Scientist: A nanobody has to cover a mixed surface on the HigA family addiction module antitoxin from Pseudomonadota, where helices and loops place greasy side chains beside charged and polar groups. How does it bury the first without stranding the others?

Target: MRTITRNAGIRQHNPPHPGEVLAGLWMGPLGLTVTAVADALGVSRKTVSKIVNGGGAITPEMAMRLELAFGASAQSWLGHQSAYDLWQVEQERARLAKQVQRIPQAA

Starting nanobody: EVQLVESGGGLVQPGGSLRLSCAASGGTSIFRILGWFRQAPGKEREFVAAILVGYGDTAYADSVKGRFTISADNSKNTAYLQMNSLKPEDTAVYYCAKSSDGTYTDWGQGTLVTVSS

The two are predicted to dock like this:
Amino acid sequence: MRTITRNAGIRQHNPPHPGEVLAGLWMGPLGLTVTAVADALGVSRKTVSKIVNGGGAITPEMAMRLELAFGASAQSWLGHQSAYDLWQVEQERARLAKQVQRIPQAA
Amino acid sequence: EVQLVESGGGLVQPGGSLRLSCAASGGTSIFRILGWFRQAPGKEREFVAAILVGYGDTAYADSVKGRFTISADNSKNTAYLQMNSLKPEDTAVYYCAKSSDGTYTDWGQGTLVTVSS
Repeated sequence: MRTITRNAGIRQHNPPHPGEVLAGLWMGPLGLTVTAVADALGVSRKTVSKIVNGGGAITPEMAMRLELAFGASAQSWLGHQSAYDLWQVEQERARLAKQVQRIPQAA
Repeated sequence: EVQLVESGGGLVQPGGSLRLSCAASGGTSIFRILGWFRQAPGKEREFVAAILVGYGDTAYADSVKGRFTISADNSKNTAYLQMNSLKPEDTAVYYCAKSSDGTYTDWGQGTLVTVSS
């Protein structure tokens, strides 16, 4: 019987929420307020505030708005969101392992 | 408490190059977002470049885009600013700073860069 092993890649330890990236790489350096960012993105201040504070996720639509406003690709913003979400789930690995059965690989 | 120490400043002719370093010590040895700022005499401090350490995301001020490159080496707890095609307008004291939760709160002492004939 042959086992297929995927190279899972290396995940970053405790990656930042995309809101920390937005605040630290863009808002702080450019002196932008939550209000100014909300105006540029065409969304409410509450929406931006939730993202910056780590309570709101970057949706594909928001990722596109961020690309249009700042130039960093939508794929990059979604990548940060995915890395963050997966890290949260990684903390539950032991619990999930108890519920999930390995599928045997056929030769 | 993290301590940041800049080095690599000096006198250089226009068109020349310098590489600045920012070594981190104390506190946590890993920083997430590091930035370079500069302040010319009589001017307000201005943003130069920032990097999300470990991911490679960068941001640059328009005035330095294409000429300056920020990088980091986590194994050495050090970040770098490669400055090429230097102009007299780049003359300033350069500071590195570490961001926590999107706010730059830890600053180095600065290193002087002078670009002059």

Colleague: That depends on the position. All structures and binding effects here are inferred by computation, not observed. Numbering runs sequentially along each chain, with no antibody scheme, and each design mutates the best nanobody so far.

Scientist: Is T28→E, in CDR1, predicted to bind more tightly or more loosely?

Colleague: Neither; predicted affinity is about the same. Neither threonine nor glutamate makes steady contact with the target, so the starting design stays.

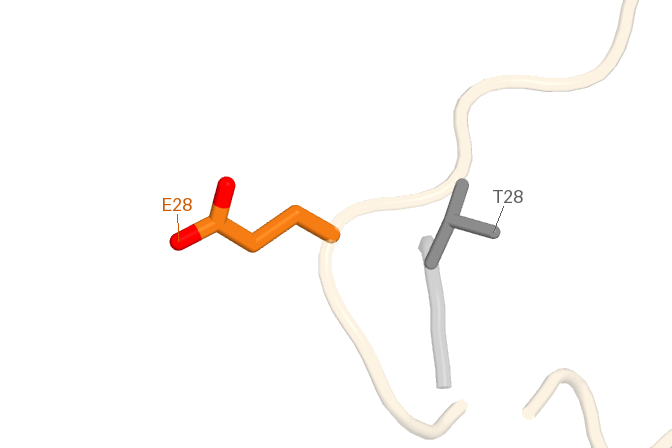
T28→E, with no target residue near enough to draw; close-ups show old side chains in gray, new ones in orange and target residues in blue. Dashes in these pictures mark polar contacts in a single prediction; the text counts only contacts that most of the models share.

Scientist: True or false: R32→I, also in CDR1, would boost predicted affinity.

Colleague: False; it stays roughly level, and we keep arginine. Isoleucine loses a salt bridge to target E20, a hydrogen bond to the N14 backbone and packing on P16. But the pose shifts and binder F31 settles against target Q12, H13 and N14, which may compensate.

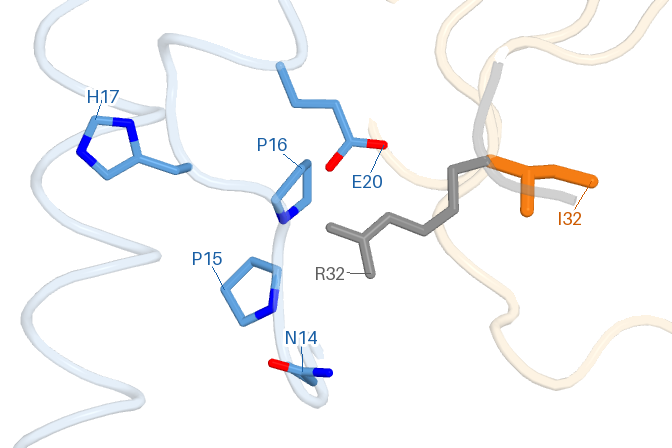
R32→I, with target N14, P16 and E20.

Scientist: Does D57→Q/D101→E, in CDR2 and CDR3, disrupt association?

Colleague: Yes, in the prediction, so both are dropped. Binder D57 hydrogen bonds to target S76 and H80; glutamine keeps H80 and packs on L25 but loses S76. Binder D101 sits near the like charge of target E20, while glutamate makes no steady contact. The lost bond may matter, but the mutations can't be separated.

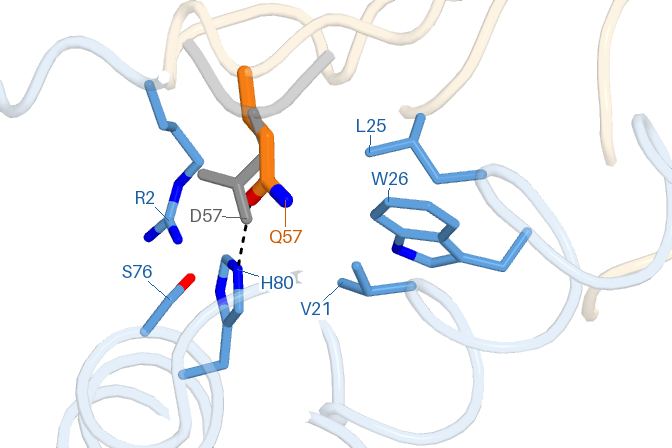
D57→Q, with target L25, S76 and H80.

Scientist: Tighter or looser with L34→M, in CDR1?

Colleague: Neither; modelled affinity about matches the start. Both side chains lack steady target contact, and leucine stays.

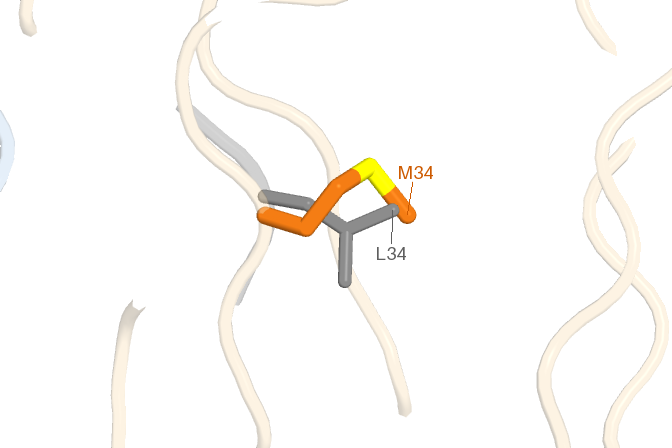
L34→M, with no target residue near enough to draw.

Scientist: True or false: G54→K/D101→T, in CDR2 and CDR3, would raise computed affinity.

Colleague: False; it goes down, and neither is kept. Lysine grazes target Q12 and N14, where glycine had no steady contact, and threonine removes the like charge but only brushes E20. The pose shifts: binder L52 gains target V21, while binder I33 loses E20 and L25. Either mutation could be responsible.

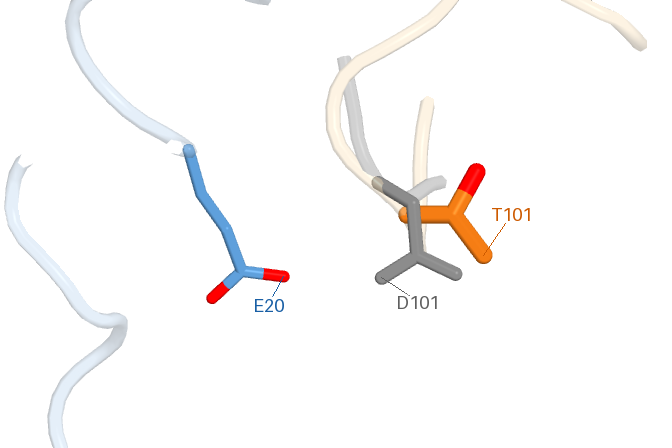
D101→T, with target E20.

Scientist: Does R32→Y disrupt association?

Colleague: Yes, the prediction is weaker, so arginine remains. Like isoleucine, tyrosine loses all of arginine's contacts and the pose shifts. Binder F31 now meets target Q12 and P15, and binder L52 meets V21. Perhaps this rearrangement compensates less well, though the contacts don't settle why.

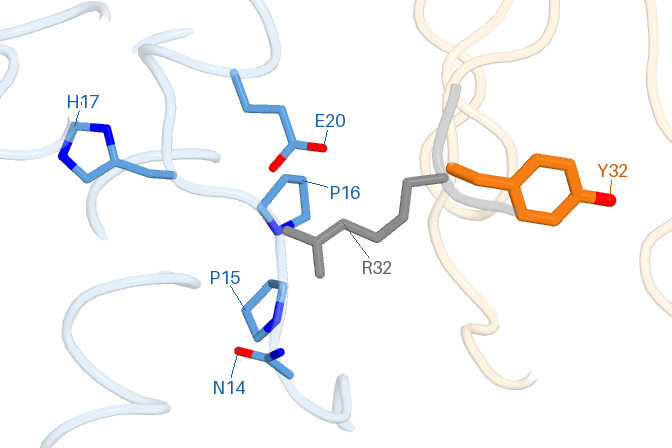
R32→Y, with target N14, P16 and E20.

Scientist: Is F31→I/D101→N, in CDR1 and CDR3, tighter or looser?

Colleague: Neither; predicted affinity is about unchanged, and the start still stands. Position 31 has no steady contact before or after, and asparagine just skims target E20. Removing the negative charge apparently isn't enough.

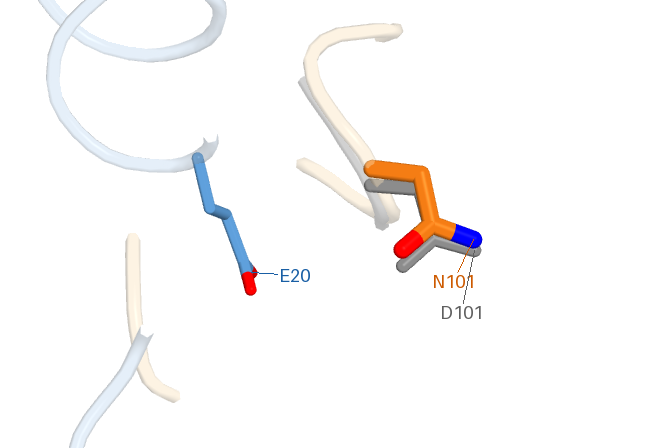
D101→N, with target E20.

Scientist: True or false: F31→I/D101→Y would boost predicted affinity.

Colleague: True, it goes up, making this the best design so far. Tyrosine replaces the like charge with a ring that packs on target E20 and V52, and binder L52 gains target V21. I31 still has no steady contact. The previous design also had I31, so the difference points to tyrosine. Both mutations carry forward.

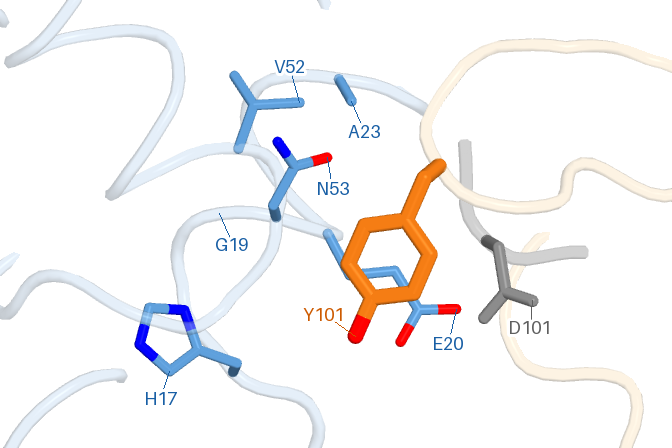
D101→Y, with target E20 and V52.

Scientist: Does Y101→W disrupt association?

Colleague: No, association is predicted to improve, and tryptophan is kept. It retains target E20 and V52 and extends to H17, G19, N53 and G54, while binder D57 picks up a hydrogen bond to target S76. Glycines leave backbone exposed, which plausibly suits a broad, flat ring.

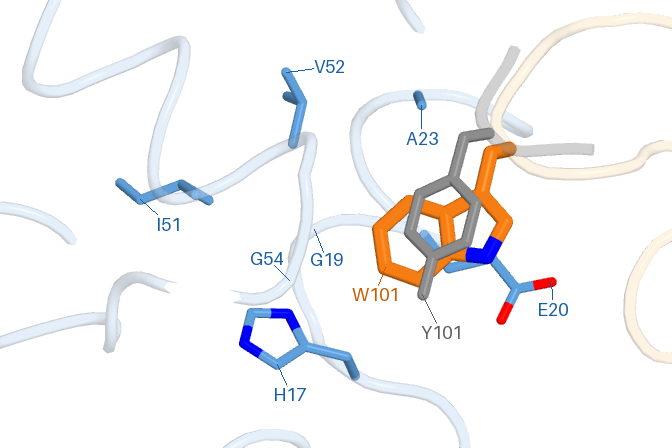
Y101→W, with target H17, G19, E20, V52 and G54.

Scientist: Tighter or looser with A59→N, in CDR2?

Colleague: Tighter, by prediction, so it joins the best design so far. Alanine only packs on target L25. Asparagine keeps that, adds W26 and hydrogen bonds to the L25 backbone. Its amide probably satisfies a polar group amid otherwise greasy surroundings.

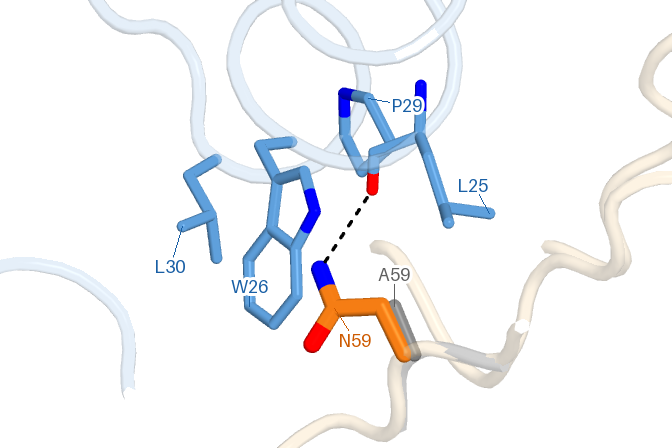
A59→N, with target L25 and W26.

Scientist: True or false: A50→L, in CDR2, would increase modelled affinity.

Colleague: False; it falls, and alanine stays. Alanine lightly touches target L25 and P29; leucine packs on P29, and binder Y104 gains target G28. Added contact doesn't explain a loss, though the space may be too tight for leucine.

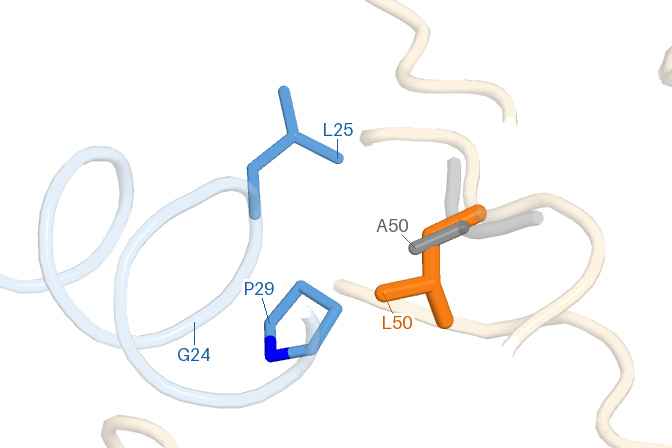
A50→L, with target G24, L25 and P29.

Scientist: Does N59→F disrupt association?

Colleague: Yes, severely in the prediction, so asparagine stays. Phenylalanine packs on target L25, W26, P29 and L30 but cannot make the backbone hydrogen bond, and binder D57 loses its bond to target S76. Wider hydrophobic contact seems a poor trade for those bonds.

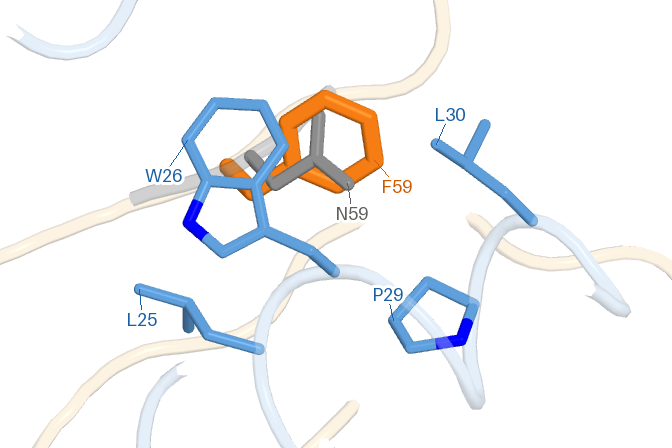
N59→F, with target L25, W26, P29 and L30.

Scientist: Is D57→L tighter or looser?

Colleague: Looser, as computed, and it is discarded. Leucine exchanges the hydrogen bonds to target S76 and H80 for packing on L25 and W26. Binder I33 regains target E20, but binder Y55 loses P15 and P16. Together with the glutamine design, this suggests the position needs both polar partners.

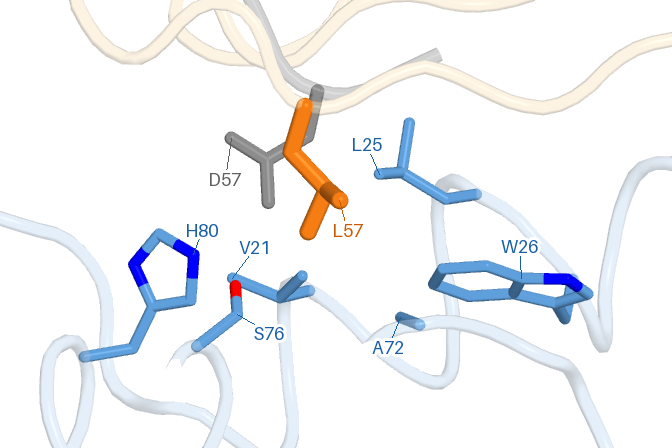
D57→L, with target L25, W26, S76 and H80.

Scientist: True or false: Y55→N/G102→D, in CDR2 and CDR3, would boost predicted affinity.

Colleague: False; it drops sharply, and neither is kept. Tyrosine packs on target Q12, P15, P16 and H80, whereas asparagine only grazes T5 and H80. Aspartate packs on target A23, where glycine brushed A23, G24 and G28. Binder W101 loses target H17 but gains A23 and a backbone hydrogen bond with G24. Losing the ring is a plausible cause, though it isn't isolated.

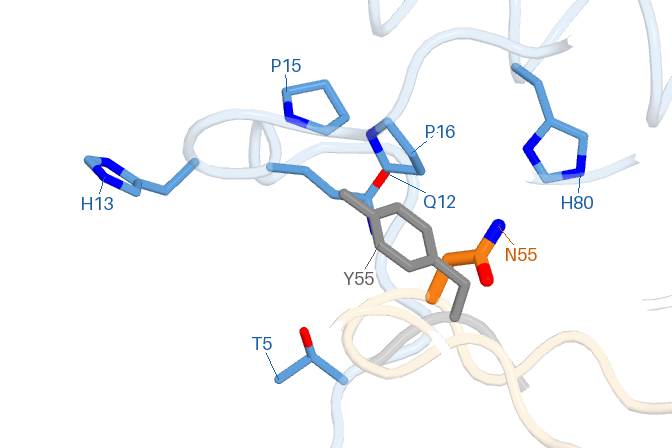
Y55→N, with target T5, Q12, P15, P16 and H80.

Scientist: Does Y55→F disrupt association?

Colleague: No, predicted association is essentially unaffected, and tyrosine stays. Phenylalanine holds target Q12, P15 and H80 and adds A83, although both it and binder L52 lose target P16. The hydroxyl looks dispensable when the ring remains.

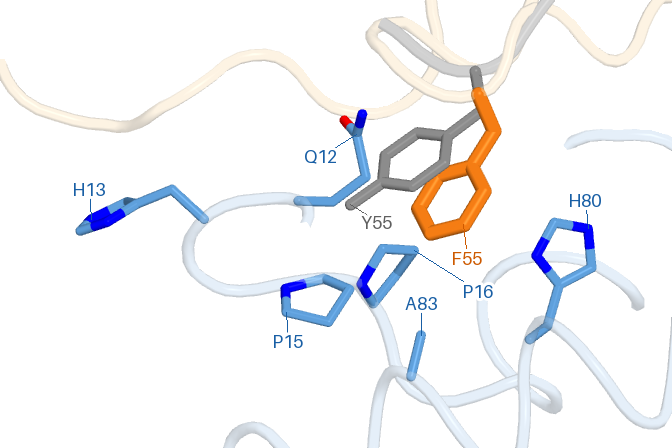
Y55→F, with target Q12, P15, P16, H80 and A83.

Scientist: Tighter or looser with S99→A, in CDR3?

Colleague: Looser in the model, so we retain serine. Its faint contact with target G24 disappears, binder L52 loses target P16, and binder Y55 loses P15. Serine may help position the loops, but that is an inference.

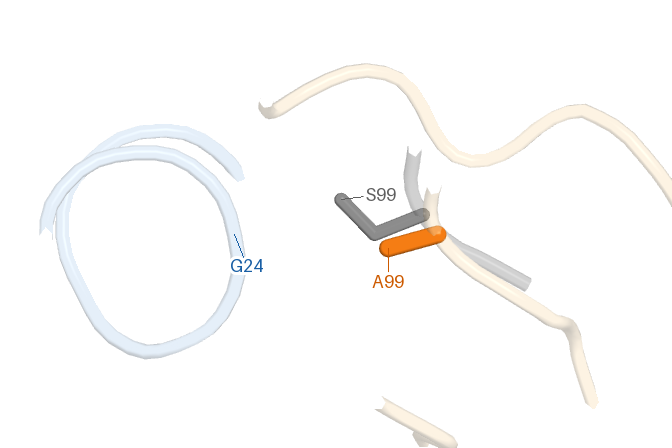
S99→A, with target G24.

Scientist: True or false: L52→M/N59→A, both in CDR2, would raise computed affinity.

Colleague: False; it falls steeply, and both are rejected. Methionine keeps leucine's packing on target P16 and V21 and adds H80. Alanine gives up W26 and the backbone hydrogen bond, hardly reaching L25. That undoes an earlier gain and likely explains part of the loss; methionine's share is unknown.

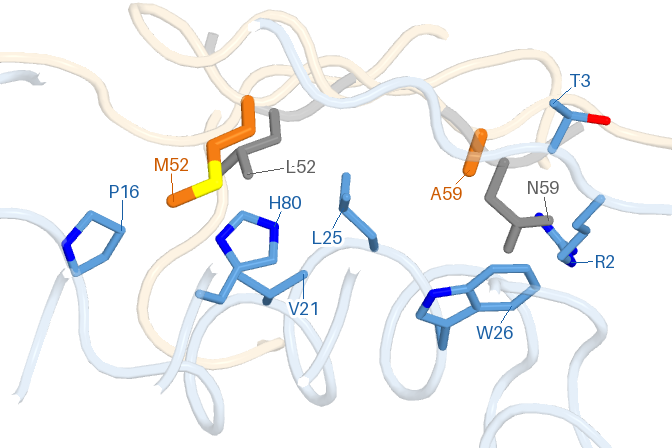
L52→M/N59→A, with target P16, V21, L25, W26 and H80.

Scientist: Does I51→W/T58→Y, also in CDR2, disrupt association?

Colleague: Yes, it is predicted to weaken, so neither is adopted. Tryptophan brushes target L25, as isoleucine did, and also T5. Tyrosine, like threonine, only skims L25 and W26. The bulk adds no firm packing, and binder Y55 loses target P15, but neither mutation can be singled out.

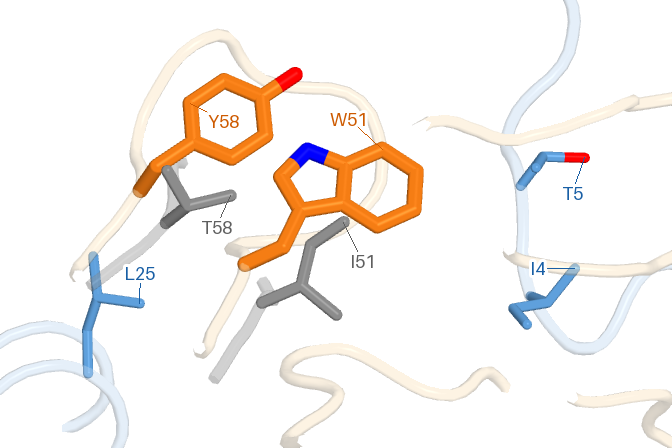
I51→W/T58→Y, with target I4, T5 and L25.

Scientist: Which design is best overall?

Colleague: The one carrying F31→I/A59→N/D101→W. It is predicted to bind far better than the start, with a confidently modelled interface.

Final nanobody: EVQLVESGGGLVQPGGSLRLSCAASGGTSIIRILGWFRQAPGKEREFVAAILVGYGDTNYADSVKGRFTISADNSKNTAYLQMNSLKPEDTAVYYCAKSSWGTYTDWGQGTLVTVSS

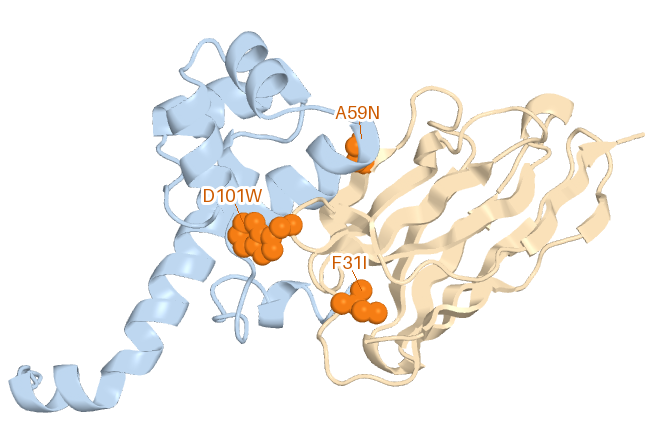
The final complex, with the target pale blue, the binder pale orange and side chains that differ from the start as orange spheres.

Scientist: So what does this target want from a binder?

Colleague: The predictions favor a large aromatic at binder 101, with tryptophan covering the target around E20 and V52, and an aromatic ring at 55 against P15 and H80. They favor short polar side chains in CDR2: asparagine at 59 for the target's L25 backbone, and aspartate at 57 for S76 and H80. Binder R32 pairs with target E20, although isoleucine is tolerated with a shifted pose. Binder I33 and L52 supply hydrophobic packing on target L25 and V21 respectively, while framework F47 and CDR3 Y104 cover target P29, with Y104 also bonding to the G24 backbone.

The predictions argue against trading the hydrogen bonds at binder 57 or 59 for hydrophobic bulk, putting tyrosine at 32 or leucine at 50, and removing the serine hydroxyl at 99. A side chain that touches more of this target is not necessarily predicted to bind it better.